# Designing a minibinder against an archaeal pyridoxamine 5'-phosphate oxidase N-terminal domain-containing protein

Target sequence: MQRLDDLMKLALRSNICYLATSSKEGVPNVVPMGLVEVLDDSTIAVIDVLMHKTRKNLAENDNVALAVTDVNRLAGYQFKGKASVVSTGEMMEWARELVKKKQEKRRELLADRLKSETDPERISKIKKLMEVTYQPKAVVLIKVKEIYRTMWGWDR

Starting binder sequence: SSGPLSEETLERILDLMKDPDLLMAAAEILVQEAQRRGDDDLADVMMDGFFAVAQKAGDGEPSPISMKEAVEVFIDLFQN

Structure prediction before any mutation:
């Protein structure tokens, strides 16, 4: 079983990831994921905010691949493994707190930018973007079994 | 540090925005630009904002701001 190194963890935290799933018939689905956290050297948590078809696929096929590209470091990775879906308990409380912290960071950055804004239409849109909220629906836990480089990058 | 998006990058984003199905691709280009510049806080904030708006749309709930408008807000932040 391969282990996540520090560059892989940095790529996962700093970039939009893409999660691939498939139905039991093999019909693929790929969606972007912006809420990805690394729990340990072999476990990635993906917080479900957009996973309609993905959730259906995971109910019948737990094989997944997660892809990420870090263009700044010319690195790309595919993490393949098995997924499980958690929708209650301590893991969901962790996910809710993480989402709350991200929403607070968004509000703070936009509030700071708003201090110098004078166009009423831009002010209104920024305020709306500060206030829009979301809630996690589940946590997808990926137990990583295989790691592939998908882009030539420099050695670690 | 920051500065306007290049003409090429801006034109690519605006072209993608003509198709509602490609708004997330436009959003991704903006996030990648913030990351390329080393502005991780802005990249995080953009990702969070885009996913908040996308969840409202996916849930069929009214959103106070559309995905197109959210992309426009962040374009303006680069340009101004």

All structures and statements about binding here come from computation, not experiment.

## R36N

What happens when asparagine replaces R36 in the binder's second helix?

Prediction: Binding is expected to stay about the same. R36 only grazes the target's N72, whereas asparagine hydrogen-bonds to it. Hydrogen bonds from binder D48 and Q55 disappear, possibly offsetting the gain. The starting design remains the reference.

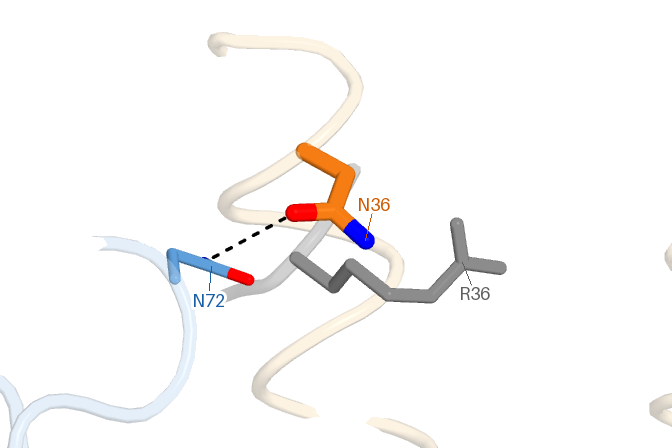
R36N beside target N72, with the old side chain gray, the new one orange and target residues blue. These views use one predicted model apiece and draw its polar contacts as dashes; the text counts only contacts that most of the models share.

## K56N

How does asparagine fare in place of K56, in the binder's third helix?

Prediction: The substitution is computed to be neutral. Both residues touch target V132, and asparagine adds a hydrogen bond to the backbone of T133, while binder D48 stops resting against target Y134. K56 stays.

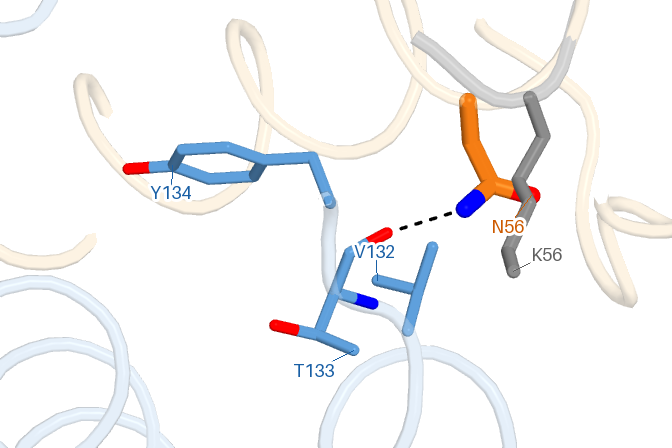
K56N with target V132, T133 and Y134.

## M47K

What does a positive charge do at position 47 of the third helix?

Prediction: This variant is expected to be a stronger binder. Methionine simply lies against target I16. Lysine keeps that contact and hydrogen-bonds to the target backbone at L12, R13, N15 and G34. Backbone carbonyls are good partners for its ammonium group, which probably outweighs the contacts lost by binder D44 and D48. M47K becomes the reference.

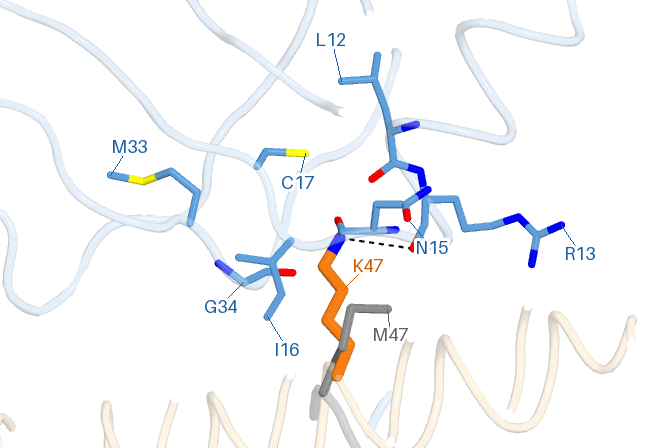
M47K amid target L12, R13, N15, I16 and G34.

## D44E

Does lengthening the acidic side chain at position 44, in the same helix, matter?

Prediction: Computed binding hardly moves. Aspartate forms a salt bridge with target K102, while glutamate also reaches K105 and touches R13. The extra reach brings no evident benefit, and D44 stays.

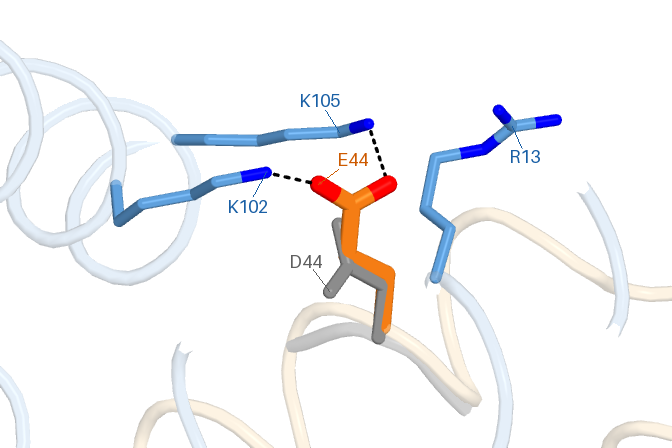
D44E with target R13, K102 and K105.

## L77M

What follows from exchanging leucine for methionine in the binder's fourth helix?

Prediction: The variant is a comparable predicted binder. Leucine leans against target R113, and the more flexible methionine touches L109 as well. Either hydrophobic side chain seems adequate, so the reference is unchanged.

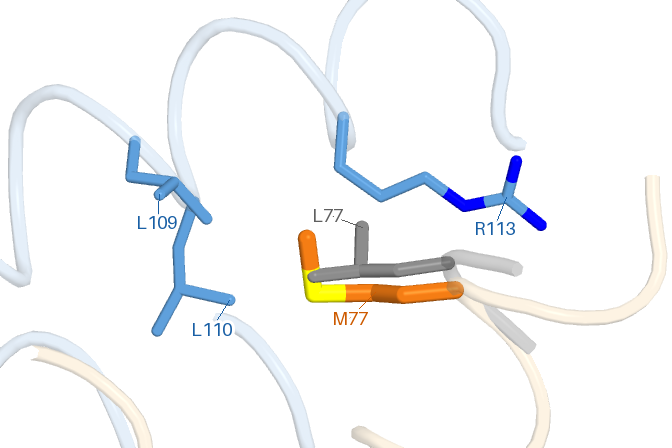
L77M near target L109, L110 and R113.

## Q35N

What if the amide side chain at position 35, in the second helix, is shortened?

Prediction: The substitution is computed to be favorable. Glutamine hydrogen-bonds to target N15 and the backbone of S14. Asparagine keeps N15 as a partner and trades S14 for D70 and the backbone of N72. The shorter amide appears well placed to link these two stretches of the target. The reference now carries M47K and Q35N.

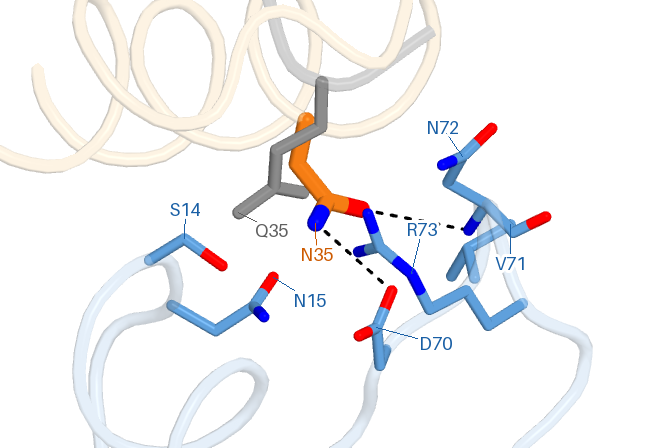
Q35N among target S14, N15, D70 and N72.

## D44E with N35 present

How does glutamate at position 44 behave in this background?

Prediction: No real change in binding is expected. Aspartate here already pairs with target K102 and K105. Glutamate adds a salt bridge to R13, but binder D40 loses its hold on target S14. D44 is retained.

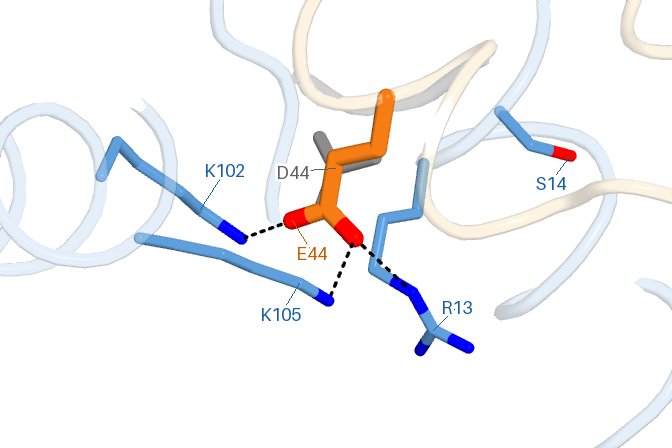
D44E with target R13, S14, K102 and K105.

## Q55K

What is the effect of lysine in place of the third helix's Q55?

Prediction: This variant is a far poorer predicted binder. Glutamine rests against target Y134, whereas lysine finds no lasting partner. The binder shifts on the target, and its E28 loses a hydrogen bond to target Y18. Repulsion from the target's many basic residues may contribute. Q55 stays.

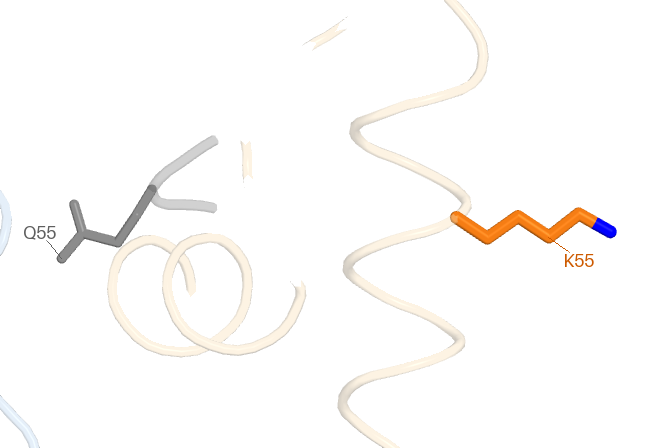
Q55K, with the old binder laid onto the new pose and no target residue close enough to draw.

## D48Q

What happens when a neutral amide replaces D48, midway along the third helix?

Prediction: The exchange is computed to be roughly neutral. The salt bridge with target R106 gives way to a hydrogen bond with the backbone of G34 and contact with target L35, while K102 remains a neighbor. One polar interaction seems able to replace another. The reference keeps D48.

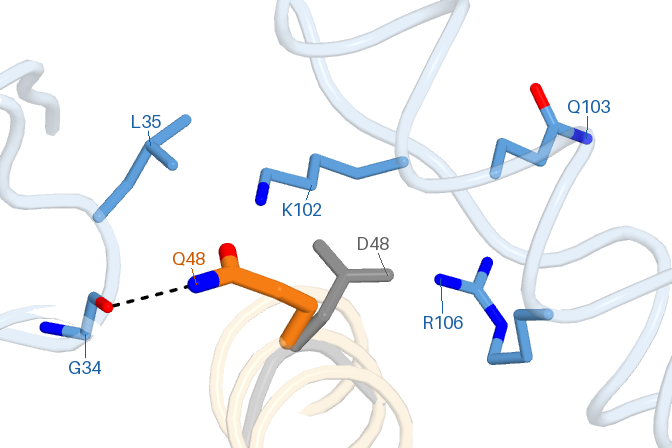
D48Q with target G34, L35, K102 and R106.

## N35K

How does a long, basic side chain fare at position 35?

Prediction: The variant is expected to be a weaker binder. Lysine hydrogen-bonds to target N15 and the backbone of S14, much as glutamine did, but gives up asparagine's bonds to D70 and N72. It may be too long to make that link, despite a charge complementary to D70. N35 stays.

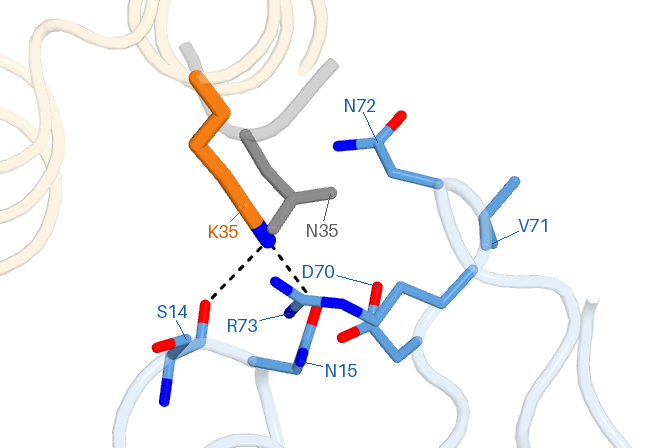
N35K among target S14, N15, D70 and N72.

## N35L

And what about leucine, similar to asparagine in size but nonpolar?

Prediction: This substitution is computed to be unfavorable. Leucine merely touches target S14, with no hydrogen bonds to N15, D70 or N72, and binder D40 loses contact with target L10 and S14. The site apparently needs polarity as well as compactness, so N35 is kept.

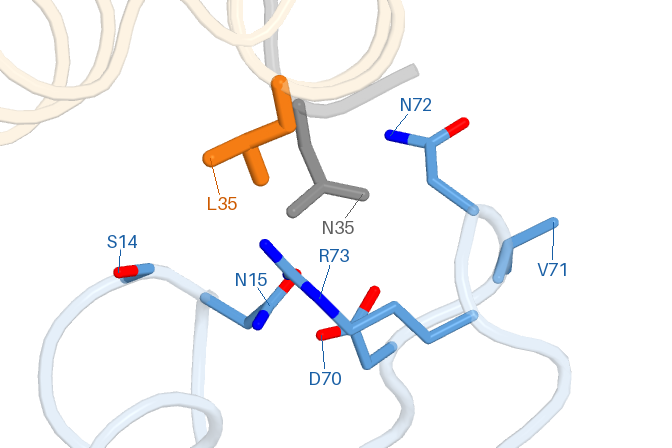
N35L beside target S14, N15, D70 and N72.

## K47Y

What does an aromatic ring with a hydroxyl do at position 47?

Prediction: The result is a poorer predicted binder. Tyrosine lies against target I16, M33 and G34 and hydrogen-bonds to the backbone of M33, but lysine's backbone network is gone. Binder N35 also loses its bonds to target N15 and D70. A hydroxyl seems an inadequate stand-in for the ammonium group, and K47 stays.

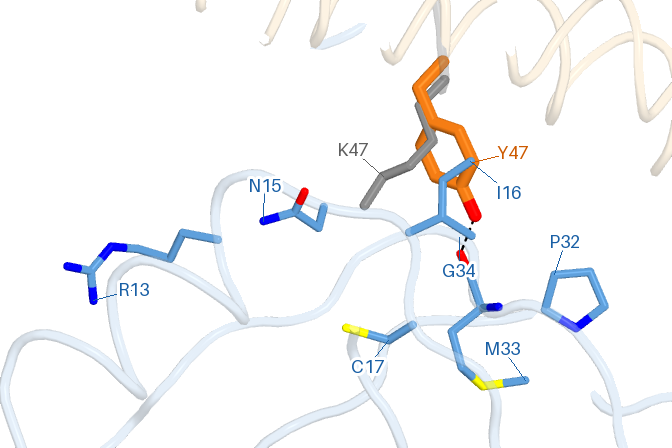
K47Y with target N15, I16, M33 and G34.

## K56L

How does a hydrophobic residue at position 56 compare with lysine?

Prediction: Binding is expected to be similar. Leucine touches target Y134 instead of V132, which binder V53 now contacts. Together with K56N, this suggests a tolerant position. The reference stands.

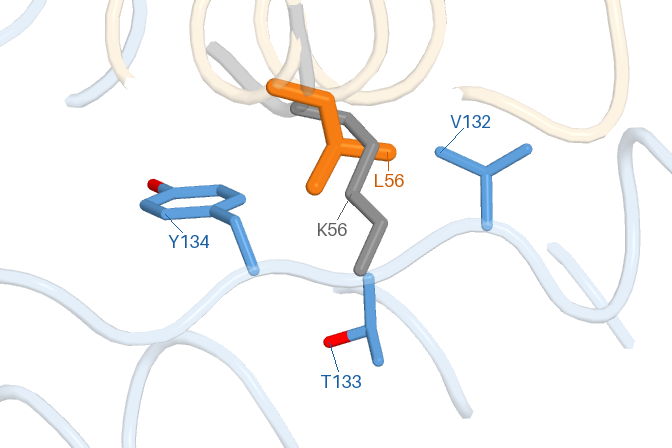
K56L near target V132, T133 and Y134.

## F51L

What if the third helix's F51 becomes a smaller hydrophobic residue?

Prediction: A weaker binder is expected. Phenylalanine spreads across target I16, P32, M33 and G34. Leucine keeps only G34 of these, turning toward V49 and Y134, and binder K47 loses its hydrogen bond to G34. The broad ring probably covers this patch better, and F51 is retained.

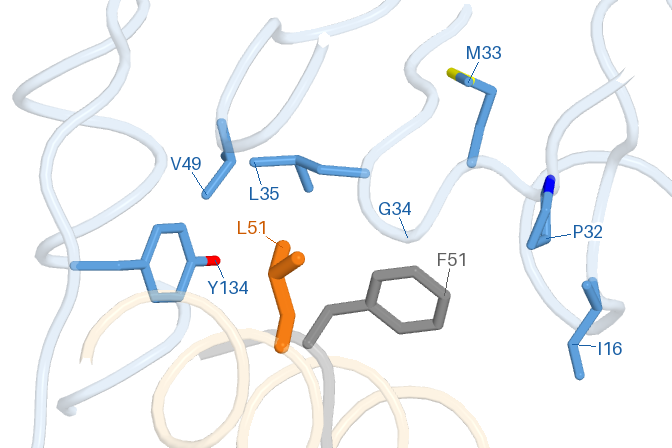
F51L with target I16, P32, M33, G34, V49 and Y134.

## K47M

With N35 in place, what does restoring methionine at position 47 do?

Prediction: The reversal is computed to be unfavorable. Methionine nestles against target S14, N15, I16 and G34 but cannot donate lysine's hydrogen bonds. Because it fills much the same space, lysine's advantage likely lies in its charged tip. K47 stays.

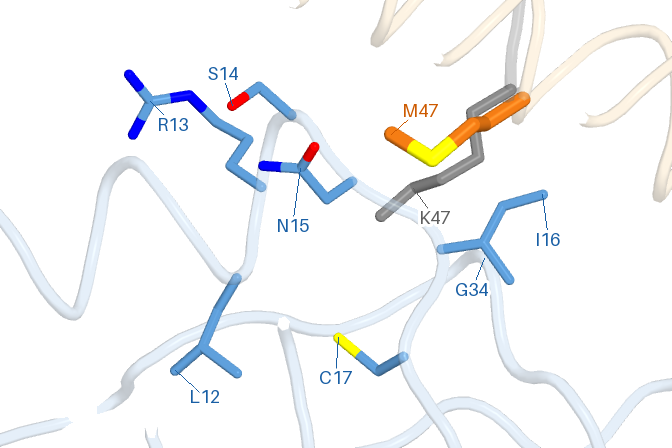
K47M amid target L12, R13, S14, N15, I16 and G34.

## E69P

What follows when proline replaces E69 in the fourth helix?

Prediction: This variant is expected to be a much weaker binder. Glutamate lies against target K125, whereas proline makes no persistent contact. Nearby, binder P64 and I65 lose touch with target V132 and K125, respectively. Proline lacks a backbone amide hydrogen and may distort the helix and preceding loop. E69 is kept.

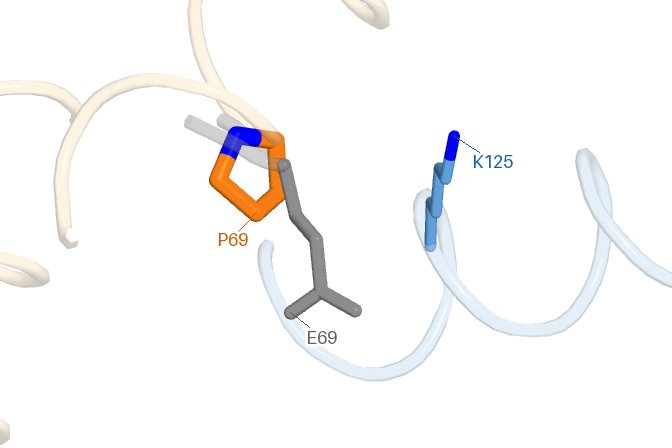
E69P near target K125.

## D44Y

What happens if position 44 trades its charge for a large ring?

Prediction: The variant is an equivalent predicted binder. The salt bridges with target K102 and K105 go, but tyrosine lies along both lysines and R13 and hydrogen-bonds to E37 and K102. These contacts may compensate, suggesting that an acid is optional here. D44 stays.

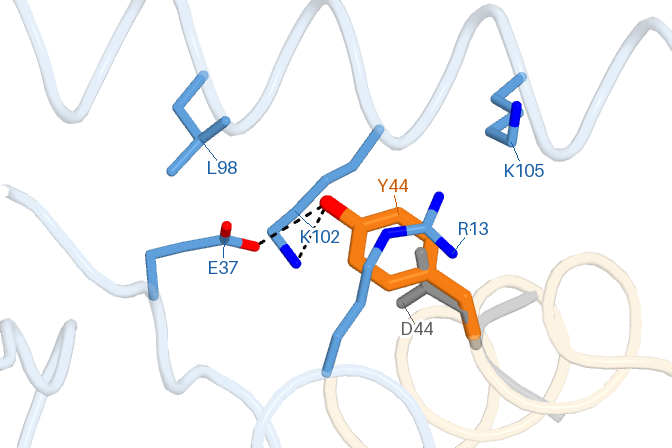
D44Y with target R13, E37, K102 and K105.

## A43I

Does extra bulk at position 43 of the third helix make a difference?

Prediction: The substitution is computed to have little effect. Alanine and isoleucine both touch target S14, so the larger side chain finds no new partner, while binder D40 loses its contacts with target L10 and S14. A43 remains.

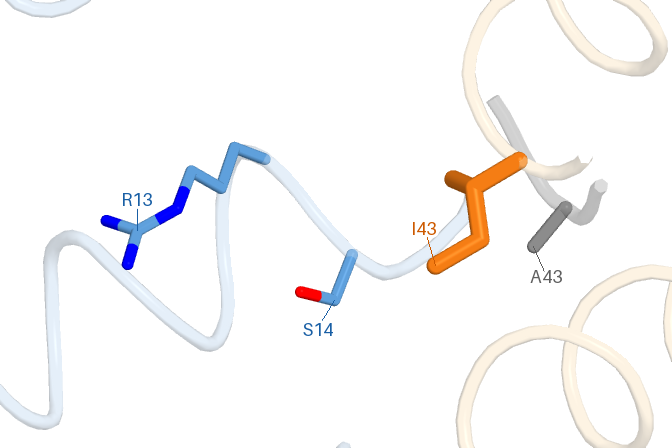
A43I beside target R13 and S14.

## What the predictions favor

The best design carries M47K and Q35N. It is a better predicted binder than the starting design, and its interface is modelled with confidence.

Final binder sequence: SSGPLSEETLERILDLMKDPDLLMAAAEILVQEANRRGDDDLADVMKDGFFAVAQKAGDGEPSPISMKEAVEVFIDLFQN

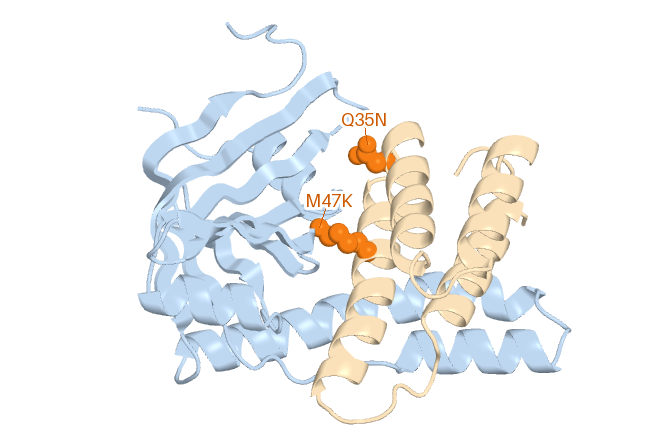
The final complex, with the target pale blue, the binder pale orange and the side chains that differ from the start as orange spheres.

The predictions favor a binder that meets the target's loop around N15 and I16 with well-placed polar groups. Position 47 does best with lysine, bonding to the target backbone at L12, R13, N15 and G34. Position 35 does best with asparagine, linking target N15 to D70 and N72. Next to these, position 51 prefers an aromatic ring over target I16, P32, M33 and G34, and position 55 prefers glutamine to lysine against target Y134.

In the model, binder V45, I65, V73 and L77 add hydrophobic contact with the target's helices around L109 and L129, while binder acids pair with nearby lysines and arginines. Positions 36, 43, 44, 48, 56 and 77 tolerate the substitutions tried, so an added contact alone does not assure better predicted binding.

The computed results argue against methionine or tyrosine at 47, longer or nonpolar side chains at 35, leucine at 51, and above all lysine at 55 or proline at 69.